Student: How can an antibody grip a surface where exposed aromatic and aliphatic side chains lie among charged ones? The target is UPF0127 protein PYRAB11210 from Pyrococcus abyssi.

Target: MGVIINESKSVKWEGKVEIADNFIKRAFGFMLRNPGHALIFILPFETRFNATIHGFFMLKSIDVIFLDSEKTVVDVTTLRPWRIYVPKKAAKYVIEGPVGLRKVLKVEVGDKVEWIT

Starting Fv: VH: QVQLVESGGGVVRPGRSLRLSCAASGFTFIDLMMNWVRQAPGKGLEWVAYILIDGRSKYYRDSVKGRFTISRDDSKNTLYLQMNSLRTEDTAVYYCARYPNKIKYKKGSGSIKSVWGLGTTVTVSS VL: DIVMTQSPLSLSVTPGEPASISCRSSQSDPDDDQLDVIDWYLQKPGHSPQLLIYLAFFRASGVPDRFSGSGSGTEYTLKISRVEAEDVGVYYCMQSSLGTLTFGQGTKLEIK

Modelled complex:
């Protein structure tokens, strides 16, 4: 179990939270197999183009929150199955979760977000 | 090395059935989306079917739906295409193909590769 | 039904000159912020297709940097900055979507 926190608005989302990195190869197909989980990507550096997300293997939309290196929200989208989204600004962290995540967290660009796994 | 090898093609009359197999070597199917793609003589590429990693989500081009069935056996690294009620317009080379797009849980670095077989020929004629 | 329309259907290019191939999707959502999953393939004469570009933008492993991909809305482009003799073959775009994969008609590239 874990928690994602919008510190700017003092709201949280509780659920299963996983960290995805270069060393977790068994995370292939994670969102297809674990549709209720949140997944946090940590990129090696702040980047726009390489923070592009895609909805392969997805049967349902997901909420996506992009954060810069200071964990400030720079972009938010609801990614549809089998689509690509290029974030509007460079990101260091990408949070993916079930539709409803962005509503519970009340996220807006400029908010600060933290998590506890 | 890394290969996909199709088999089961042949010459048949309309209305008959064939079962294509695609065996992988040098890698395993686990966590990979698998595809059948065909190419009629002198024509372009045409998608036939794909099966997702769950082995249950199966999708077909409209012209083969109800006649063709895709399946996979991950323990044998083998993809199948059961083709029933064959028609002359099904005449083609049939390729087995590994879908190239990996899940982005990795950085999307340069391990993304396309793997296609050499194809197996299906000829449907009177 | 998604239809992928490639343009042009054939190219004759002098070695060292640029080439550009476009592909248009018929059923893309009018959403301006999300793109289609587009891949580009080259089928050299007598060979199986090989991946050049995936996710509209990214070069596959081993593909030279003279190949680049771009896209917006319903239109996607493959560019070759300087065509070489080894680039001869038929180029296909392919859209991946839930329930279907759709190839364009192909673009034959030849050397003048």
């Amino acid at each position: 179990m874990g928690v994602i926190i919008n510190e700017s608005k003092s709201v949280k989302w509780e659920g299963k939270v996983e960290i995805a990195d270069n060393f977790i190869k068994r995370a292939f197909g994670f969102m297809l197999r674990n549709p209720g989980h949140a997944l946090i990507f940590i990129l090696p550096f702040e980047t726009r183009f390489n923070a592009t997300i895609h909805g392969f293997f997805m049967l349902k939309s997901i909420d996506v929150i992009f954060l810069d290196s200071e964990k400030t929200v720079v972009d938010v989208t609801t990614l549809r199955p089998w689509r690509i989204y290029v974030p509007k600004k460079a990101a260091k962290y990408v949070i993916e979760g079930p539709v409803g995540l962005r509503k519970v967290l009340k996220v807006e660009v400029g908010d600060k977000v933290e998590w506890i796994t | 090395q890394v290969q996909l090898v199709e088999s089961g093609g042949g010459v048949v009359r309309p209305g008959r059935s064939l079962r294509l197999s695609c065996a992988a070597s040098g890698f395993t199917f686990i966590d990979l989306m698998m595809n059948w793609v065909r190419q009629a003589p002198g024509k372009g590429l045409e998608w036939v079917a794909y099966i997702l990693i769950d082995g249950r989500s199966k999708y077909y081009r409209d012209s083969v739906k109800g006649r063709f069935t895709i399946s996979r056996d991950d323990s044998k690294n083998t993809l199948y295409l059961q083709m029933n009620s064959l028609r002359t317009e099904d005449t083609a080379v049939y390729y087995c193909a590994r879908y190239p797009n990996k899940i982005k849980y990795k950085k999307g670095s340069g391990s993304i590769k396309s793997v296609w077989g050499l194809g197996t020929t299906v000829t449907v004629s009177s | 039904d998604i239809v992928m329309t490639q343009s042009p259907l054939s190219l004759s290019v002098t070695p060292g000159e640029p080439a550009s191939i476009s592909c248009r999707s018929s059923q893309s959502d009018p959403d301006d912020d999300q793109l289609d999953v587009i891949d580009w393939y080259l089928q050299k004469p007598g060979h199986s297709p090989q991946l050049l570009i995936y996710l509209a933008f990214f070069r596959a492993s081993g593909v030279p940097d003279r190949f680049s991909g771009s896209g917006s809305g319903t239109e996607y482009t493959l560019k070759i900055s300087r065509v070489e003799a080894e680039d001869v073959g038929v180029y296909y775009c392919m859209q991946s979507s839930l329930g279907t994969l759709t190839f364009g008609q192909g673009t034959k590239l030849e050397i003048k």

Tutor: It must cover greasy patches without leaving buried polar groups unpaired. Every structure and outcome here comes from computation, with no assay behind it. Binder residues carry HC or LC, for heavy or light chain; unlabelled residues are the target's. Numbering runs sequentially along each chain.

Student: What does the opening round, HC p.Lys107Phe + LC p.Asp29Gln + LC p.Leu35Val, do?

Tutor: Originally, HC Lys107 touches Pro44, LC Asp29 pairs with Arg80, and the LC Leu35 backbone bonds to Arg83 and Ile84. The variant is expected to be a weaker binder, so the start remains the parent sequence. The phenylalanine adds Phe45, but the glutamine offers only hydrogen bonds, and HC Lys104 leaves Glu96. Losing two salt bridges may outweigh the added packing.

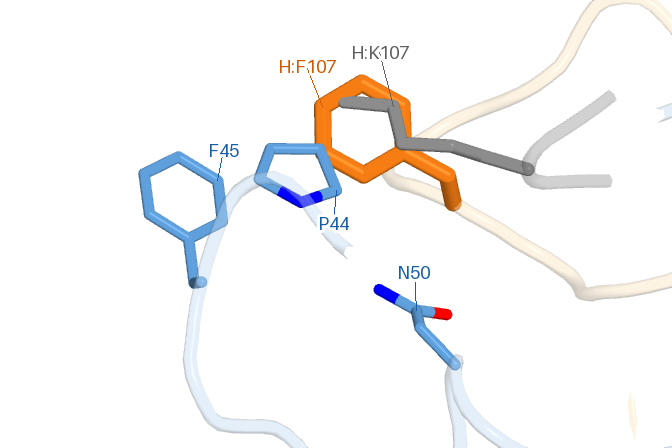
HC p.Lys107Phe with Pro44, Phe45 and Asn50; the old side chain is gray, the new orange and target residues blue. Throughout, dashed lines are the polar contacts of just the one model drawn; some don't hold up in repeat predictions, and the text doesn't count them.

Student: And HC p.Leu52Arg + LC p.Gln34Val + LC p.Val37Ile?

Tutor: HC Leu52 rests on Phe57, LC Gln34 hydrogen-bonds to Thr77, Thr78 and Arg80, and LC Val37 meets Phe56 and Trp82 through Ile84. This is expected to be a far weaker binder. The pose shifts: the arginine bonds to Phe57's backbone and the isoleucine keeps the old contacts, but valine cannot reproduce glutamine's polar network. That loss is a plausible cause, though not isolated.

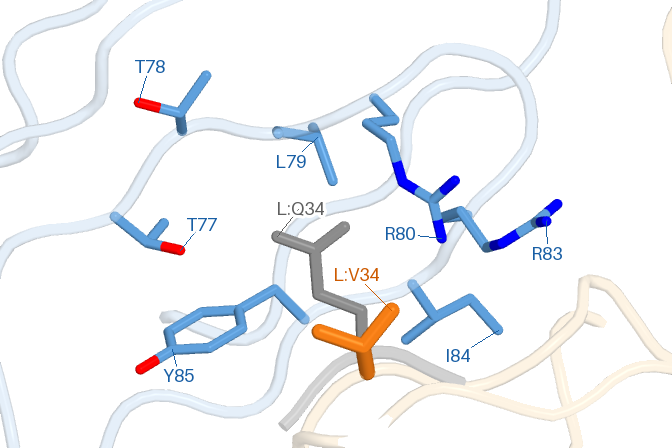
LC p.Gln34Val with target Thr77, Thr78, Arg80 and Tyr85.

Student: What about HC p.Ile53Phe + HC p.Lys102Tyr + HC p.Lys104Arg?

Tutor: HC Ile53 touches Leu32, Arg33 and Phe57, HC Lys102 grazes His54, and HC Lys104 pairs with Glu96. Predicted binding is about unchanged, and the parent sequence stays. The tyrosine lies against His54 and the arginine keeps Glu96, while the phenylalanine retains only Leu32, so gains and losses may cancel.

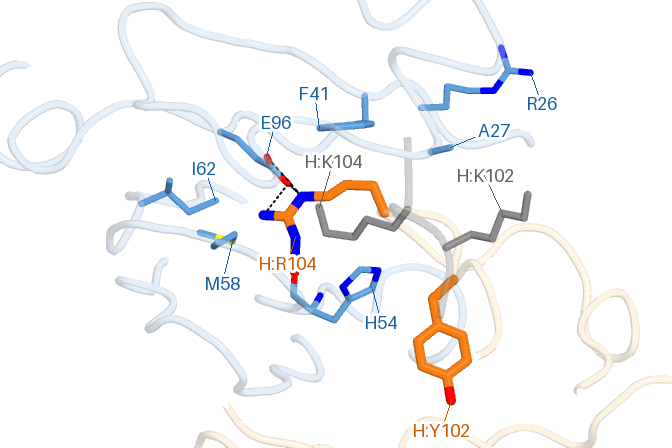
HC p.Lys104Arg + HC p.Lys102Tyr with target Phe41, His54 and Glu96.

Student: How does HC p.Lys102Ile + HC p.Tyr105Phe + LC p.Val37Tyr fare?

Tutor: HC Lys102 skims His54, HC Tyr105 touches Phe41, and LC Val37 sits against Phe56 and Trp82. A weaker binder is expected. Yet the isoleucine meets His54, the phenylalanine reaches Leu43 and Val94, and the new tyrosine bonds to His54 and Phe56. These richer contacts don't explain the decline.

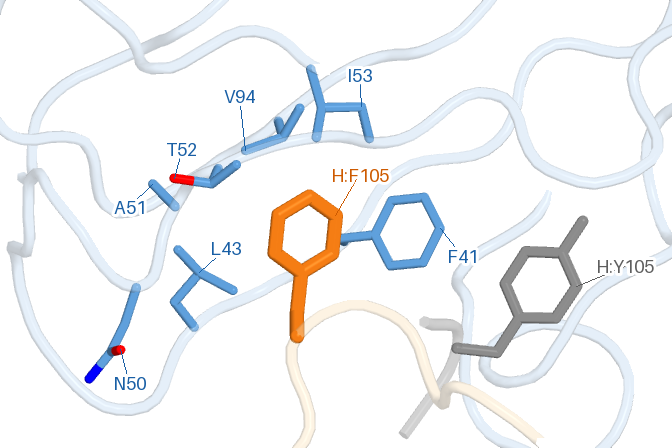
HC p.Tyr105Phe with target Phe41, Leu43, Ile53 and Val94.

Student: Next, HC p.Ile103Glu + HC p.Lys104Arg + HC p.Lys107Tyr + LC p.Val37Ile?

Tutor: HC Ile103 brushes Phe28 and His54, HC Lys104 reaches past Phe41 to Glu96, HC Lys107 touches Pro44, and LC Val37 meets Phe56 and Trp82. This is expected to be a stronger binder and becomes the parent sequence. The glutamate contacts Phe23 and Ala27, the tyrosine adds Leu43, and the isoleucine keeps both aromatics. The arginine bonds to His54's backbone while holding Glu96, as its branched, charged tip allows. Several swaps may contribute.

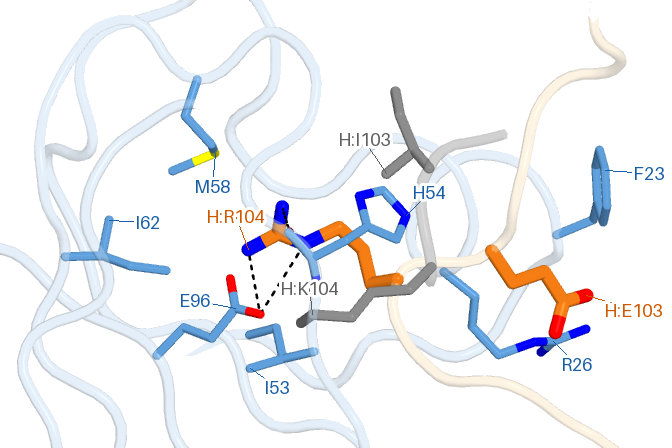
HC p.Lys104Arg + HC p.Ile103Glu with target Phe23, His54 and Glu96.

Student: What of HC p.Leu52Met + HC p.Tyr107Lys + LC p.Ile37Val + LC p.Leu98Glu?

Tutor: HC Leu52 touches Phe57, HC Tyr107 covers Leu43 and Pro44, LC Ile37 contacts Phe56, and LC Leu98 meets Trp82. The result is expected to be a weaker binder. Methionine and glutamate keep their predecessors' partners, but the valine loses Phe56 and the lysine sits near positive Arg26. Repulsion and poorer packing may both matter.

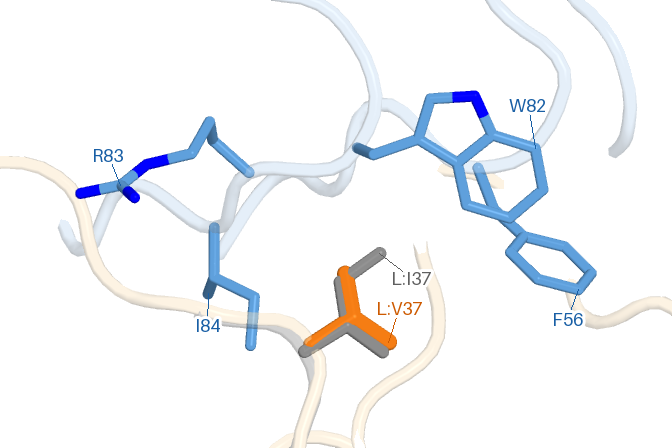
LC p.Ile37Val with target Phe56, Trp82, Arg83 and Ile84.

Student: And HC p.Tyr99His + HC p.Lys102Tyr + LC p.Leu98Glu?

Tutor: HC Tyr99 has no lasting contact, HC Lys102 touches His54, and LC Leu98 meets Trp82. A stronger binder is expected, and all three swaps carry forward. Both new rings reach Phe56, the tyrosine also lies on His54, and the glutamate stays against Trp82. Fuller coverage of Phe56 may be the benefit.

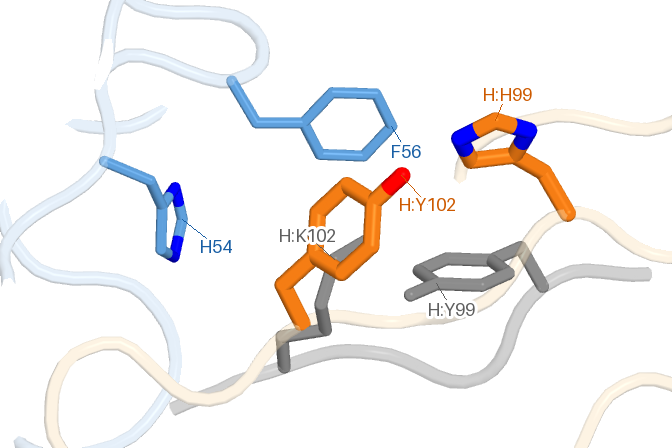
HC p.Lys102Tyr + HC p.Tyr99His with target His54 and Phe56.

Student: What happens with HC p.Ile30Ser + HC p.Leu32Ala + HC p.Ile53Phe?

Tutor: HC Ile30 lacks a regular partner, HC Leu32 touches Phe28, Met31 and Phe57, and HC Ile53 grazes target Leu32. Expected binding stays level. The alanine loses contact while the phenylalanine finds Phe28 and Gly29, perhaps compensating.

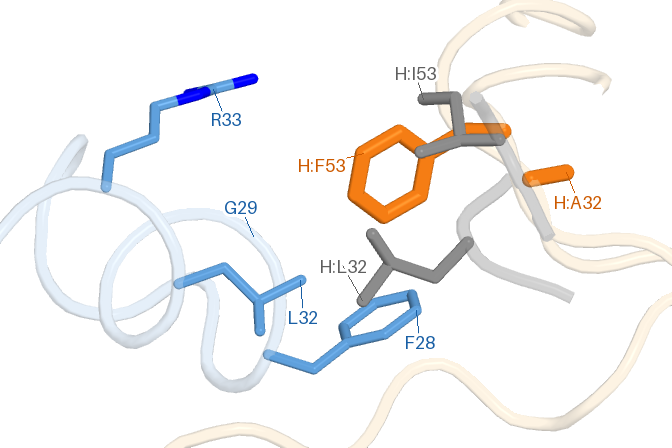
HC p.Leu32Ala + HC p.Ile53Phe with target Phe28, Gly29 and Leu32.

Student: Then HC p.Leu32Ser + LC p.Asp33Glu + LC p.Leu35Val + LC p.Asp36Arg?

Tutor: In the unchanged parent sequence, HC Leu32 touches Phe28, LC Asp33 pairs with Lys88, LC Leu35 bonds backbone to backbone with Ile84, and LC Asp36 pairs with Arg83. This one is expected to be a weaker binder. The serine disengages, the Lys88 and Ile84 links survive, and the arginine crowds Arg83, suggesting charge repulsion.

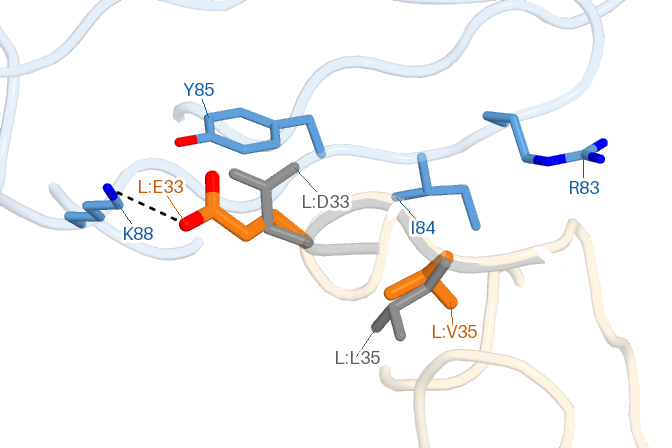
LC p.Asp33Glu + LC p.Leu35Val with target Arg83, Ile84, Tyr85 and Lys88.

Student: How about HC p.Arg104Thr + HC p.Tyr107Ala + LC p.Asp36Ile?

Tutor: HC Arg104 holds Glu96 and His54, HC Tyr107 covers Arg26, Leu43 and Pro44, and LC Asp36 pairs with Arg83. The expectation is a weaker binder. Threonine keeps Phe41 but loses Glu96 and His54, and the other replacements hardly reach the target. Shrinking two well-engaged HC side chains probably contributes.

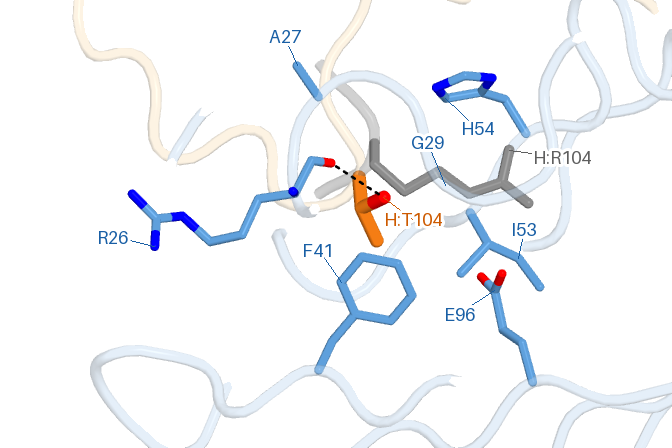
HC p.Arg104Thr with target Arg26, Phe41, His54 and Glu96.

Student: And HC p.Ile30Ser + HC p.Ile53Phe + LC p.Thr100Ser?

Tutor: Of these, only HC Ile53 makes even slight contact, with target Leu32. Modelled binding is much the same. The phenylalanine spreads over Phe28, Met31 and Leu32 while both serines stay free, so extra packing here seems to buy little.

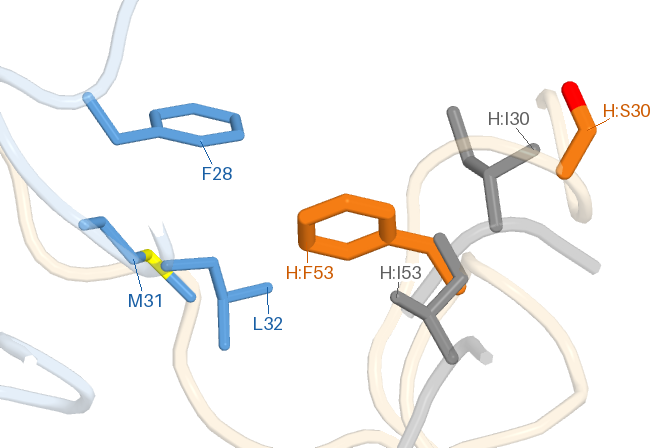
HC p.Ile53Phe + HC p.Ile30Ser with target Phe28, Met31 and Leu32.

Student: What does HC p.Met33Gly + HC p.Glu103Asp + LC p.Ser97Val give?

Tutor: HC Met33 touches Phe56 and Phe57, the HC Glu103 backbone bonds to His54, and LC Ser97 skims Trp82. A comparable binder is expected. Aspartate and valine behave like their predecessors. Glycine loses both rings, but HC Tyr50 and HC Tyr59 pick them up, possibly covering the gap.

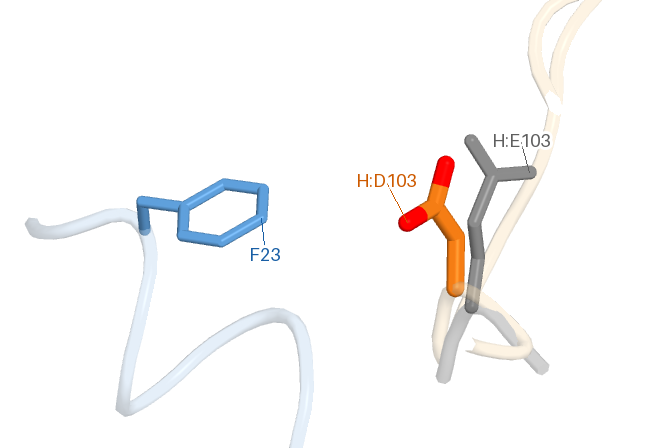
HC p.Glu103Asp with target Phe23.

Student: And HC p.Leu32Ala + HC p.Glu103Asp + LC p.Thr100Ser?

Tutor: HC Leu32 lies on Phe28, Met31 and Phe57, HC Glu103 bonds to His54, and LC Thr100 has no stable partner. Predicted strength hardly moves. In a shifted pose, the alanine disengages and the aspartate pairs with Arg26, perhaps an even trade.

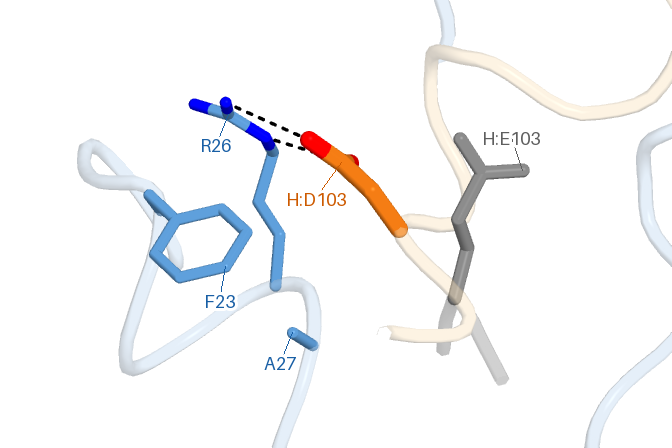
HC p.Glu103Asp with target Phe23, Arg26 and Ala27.

Student: What about HC p.Leu32Val + HC p.Tyr105Phe + HC p.Lys106Gln + LC p.Asp33Ile?

Tutor: HC Leu32 touches Phe28; HC Tyr105 nestles among Phe41, Leu43 and Val94, bonding to Glu96; HC Lys106 holds Asn50's backbone; LC Asp33 pairs with Lys88. The variant is expected to bind similarly. The valine's contacts, the hydroxyl bond and the Lys88 pairing are absent, but ring packing and the Asn50 backbone bond persist, and may matter more.

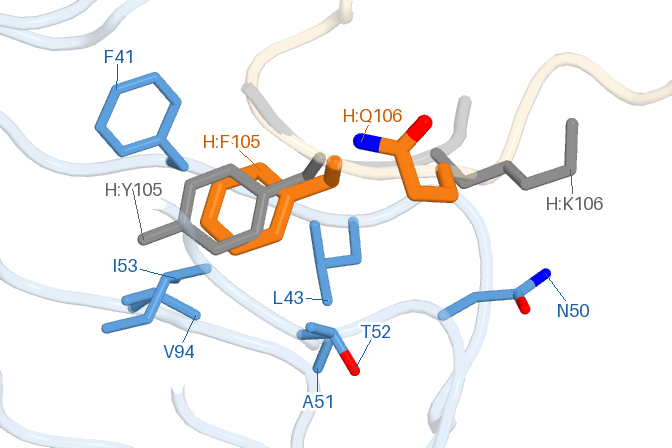
HC p.Tyr105Phe + HC p.Lys106Gln with target Phe41, Leu43, Asn50 and Val94.

Student: How does HC p.Lys106Pro + HC p.Tyr107Pro + LC p.Asp36Leu + LC p.Glu98Gly fare?

Tutor: HC Lys106 bonds to Asn50, HC Tyr107 covers Leu43 and Pro44, LC Asp36 pairs with Arg83, and LC Glu98 touches Trp82. It is expected to be a weaker binder. HC Pro106, lacking an amide hydrogen, only grazes Asn50, and HC Pro107 trades the tyrosine's partners for Asn50 and Thr52. The leucine rests on Arg83 and the glycine disengages. The prolines may constrain the loop unfavorably.

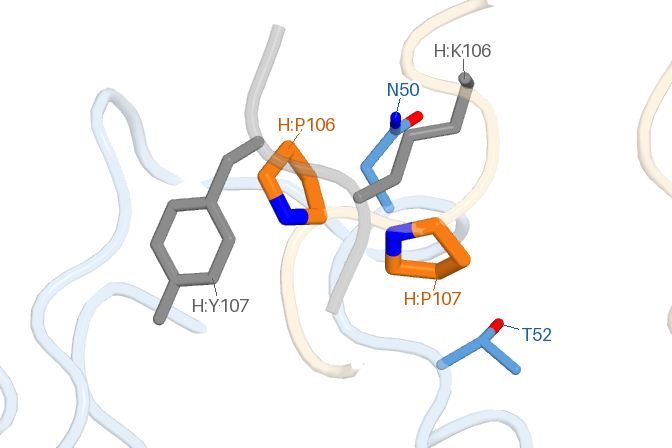
HC p.Tyr107Pro + HC p.Lys106Pro with target Asn50 and Thr52.

Student: Next, HC p.Leu32Ser + HC p.Met33Leu + LC p.Asp33Glu?

Tutor: HC Leu32 contacts Phe28, Met31 and Phe57, HC Met33 spans Phe56 and Phe57, and LC Asp33 pairs with Lys88. No real change in binding is predicted. Serine lets go, leucine keeps Phe56, and glutamate keeps Lys88. Two of these swaps also appear in round nine, which points toward LC Val35 or LC Arg36 as the trouble there.

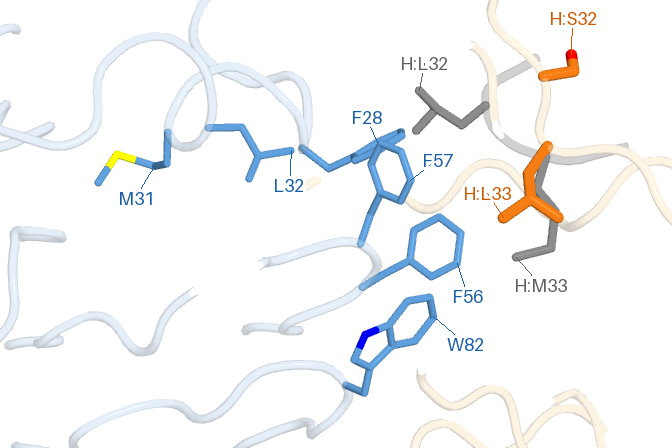
HC p.Leu32Ser + HC p.Met33Leu with target Phe28, Met31, Phe56 and Phe57.

Student: And HC p.Ile30Ser + HC p.Ile53Phe + LC p.Ala56Val?

Tutor: HC Ile30 and LC Ala56 lack consistent contacts, and HC Ile53 brushes target Leu32. This is expected to be a slightly stronger binder, replacing round seven's design as the parent sequence. The phenylalanine settles on Leu32 and the valine just reaches Ile84. Both HC swaps appear in earlier neutral rounds, so the valine may tip the balance.

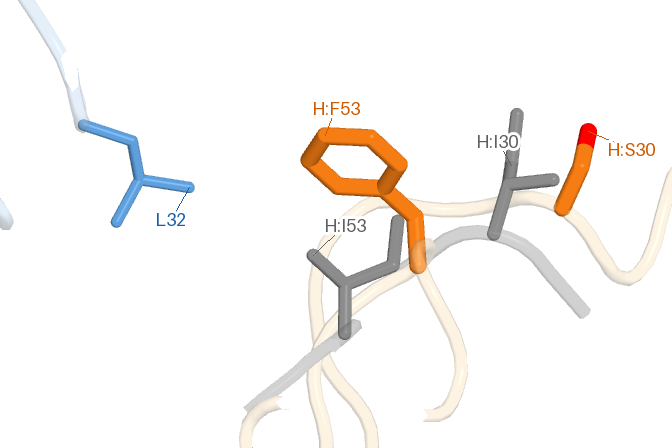
HC p.Ile53Phe + HC p.Ile30Ser with target Leu32.

Student: What of HC p.Lys106Ala + LC p.Asp36Leu + LC p.Glu98Gly?

Tutor: The old residues engage Asn50, Arg83 and Trp82, respectively. An equally strong binder is expected, roughly, so the parent sequence stands. Alanine makes backbone bonds with Asn50 and Thr52, leucine leans on Arg83, and glycine skims Trp82. The LC Asp36 salt bridge thus looks dispensable, further implicating the prolines in round fifteen.

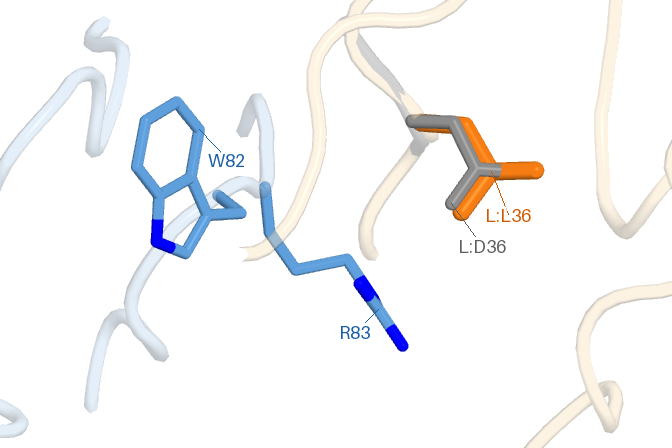
LC p.Asp36Leu with target Trp82 and Arg83.

Student: Which design ranks highest overall?

Tutor: The one combining rounds five, seven and seventeen, which is expected to be a far stronger binder than the start and has a confidently modelled interface.

Its sequence: VH: QVQLVESGGGVVRPGRSLRLSCAASGFTFSDLMMNWVRQAPGKGLEWVAYILFDGRSKYYRDSVKGRFTISRDDSKNTLYLQMNSLRTEDTAVYYCARHPNYERYKYGSGSIKSVWGLGTTVTVSS VL: DIVMTQSPLSLSVTPGEPASISCRSSQSDPDDDQLDIIDWYLQKPGHSPQLLIYLVFFRASGVPDRFSGSGSGTEYTLKISRVEAEDVGVYYCMQSSEGTLTFGQGTKLEIK

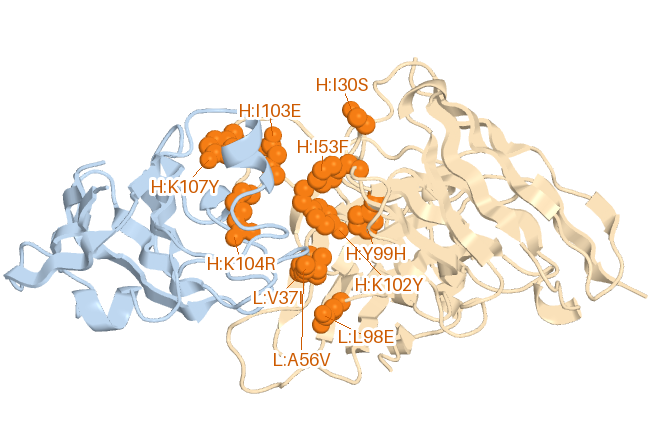
The whole final complex, with the target pale blue, the binder pale orange and side chains differing from the start as orange spheres.

Student: So what does this target want?

Tutor: The predictions favor an HC loop that combines rings with a long positive side chain: HC Arg104 reaching Glu96 and His54's backbone, an aromatic at HC 105 among Phe41, Leu43 and Val94, and HC Tyr107 over Leu43 and Pro44. HC His99 and HC Tyr102 cover Phe56, while HC 106 seems mainly to need a backbone free to bond with Asn50. They also favor LC Gln34 for its hydrogen bonds around Thr77, and LC Ile37 against Phe56 and Trp82. HC 30, 32 and 33 and LC 33 tolerate change.

They disfavor threonine at HC 104, prolines at HC 106 and 107, valine at LC 34 or 35, tyrosine at LC 37, and positive charges beside Arg26 or Arg83. Because the swaps come in groups, each of these preferences remains an inference.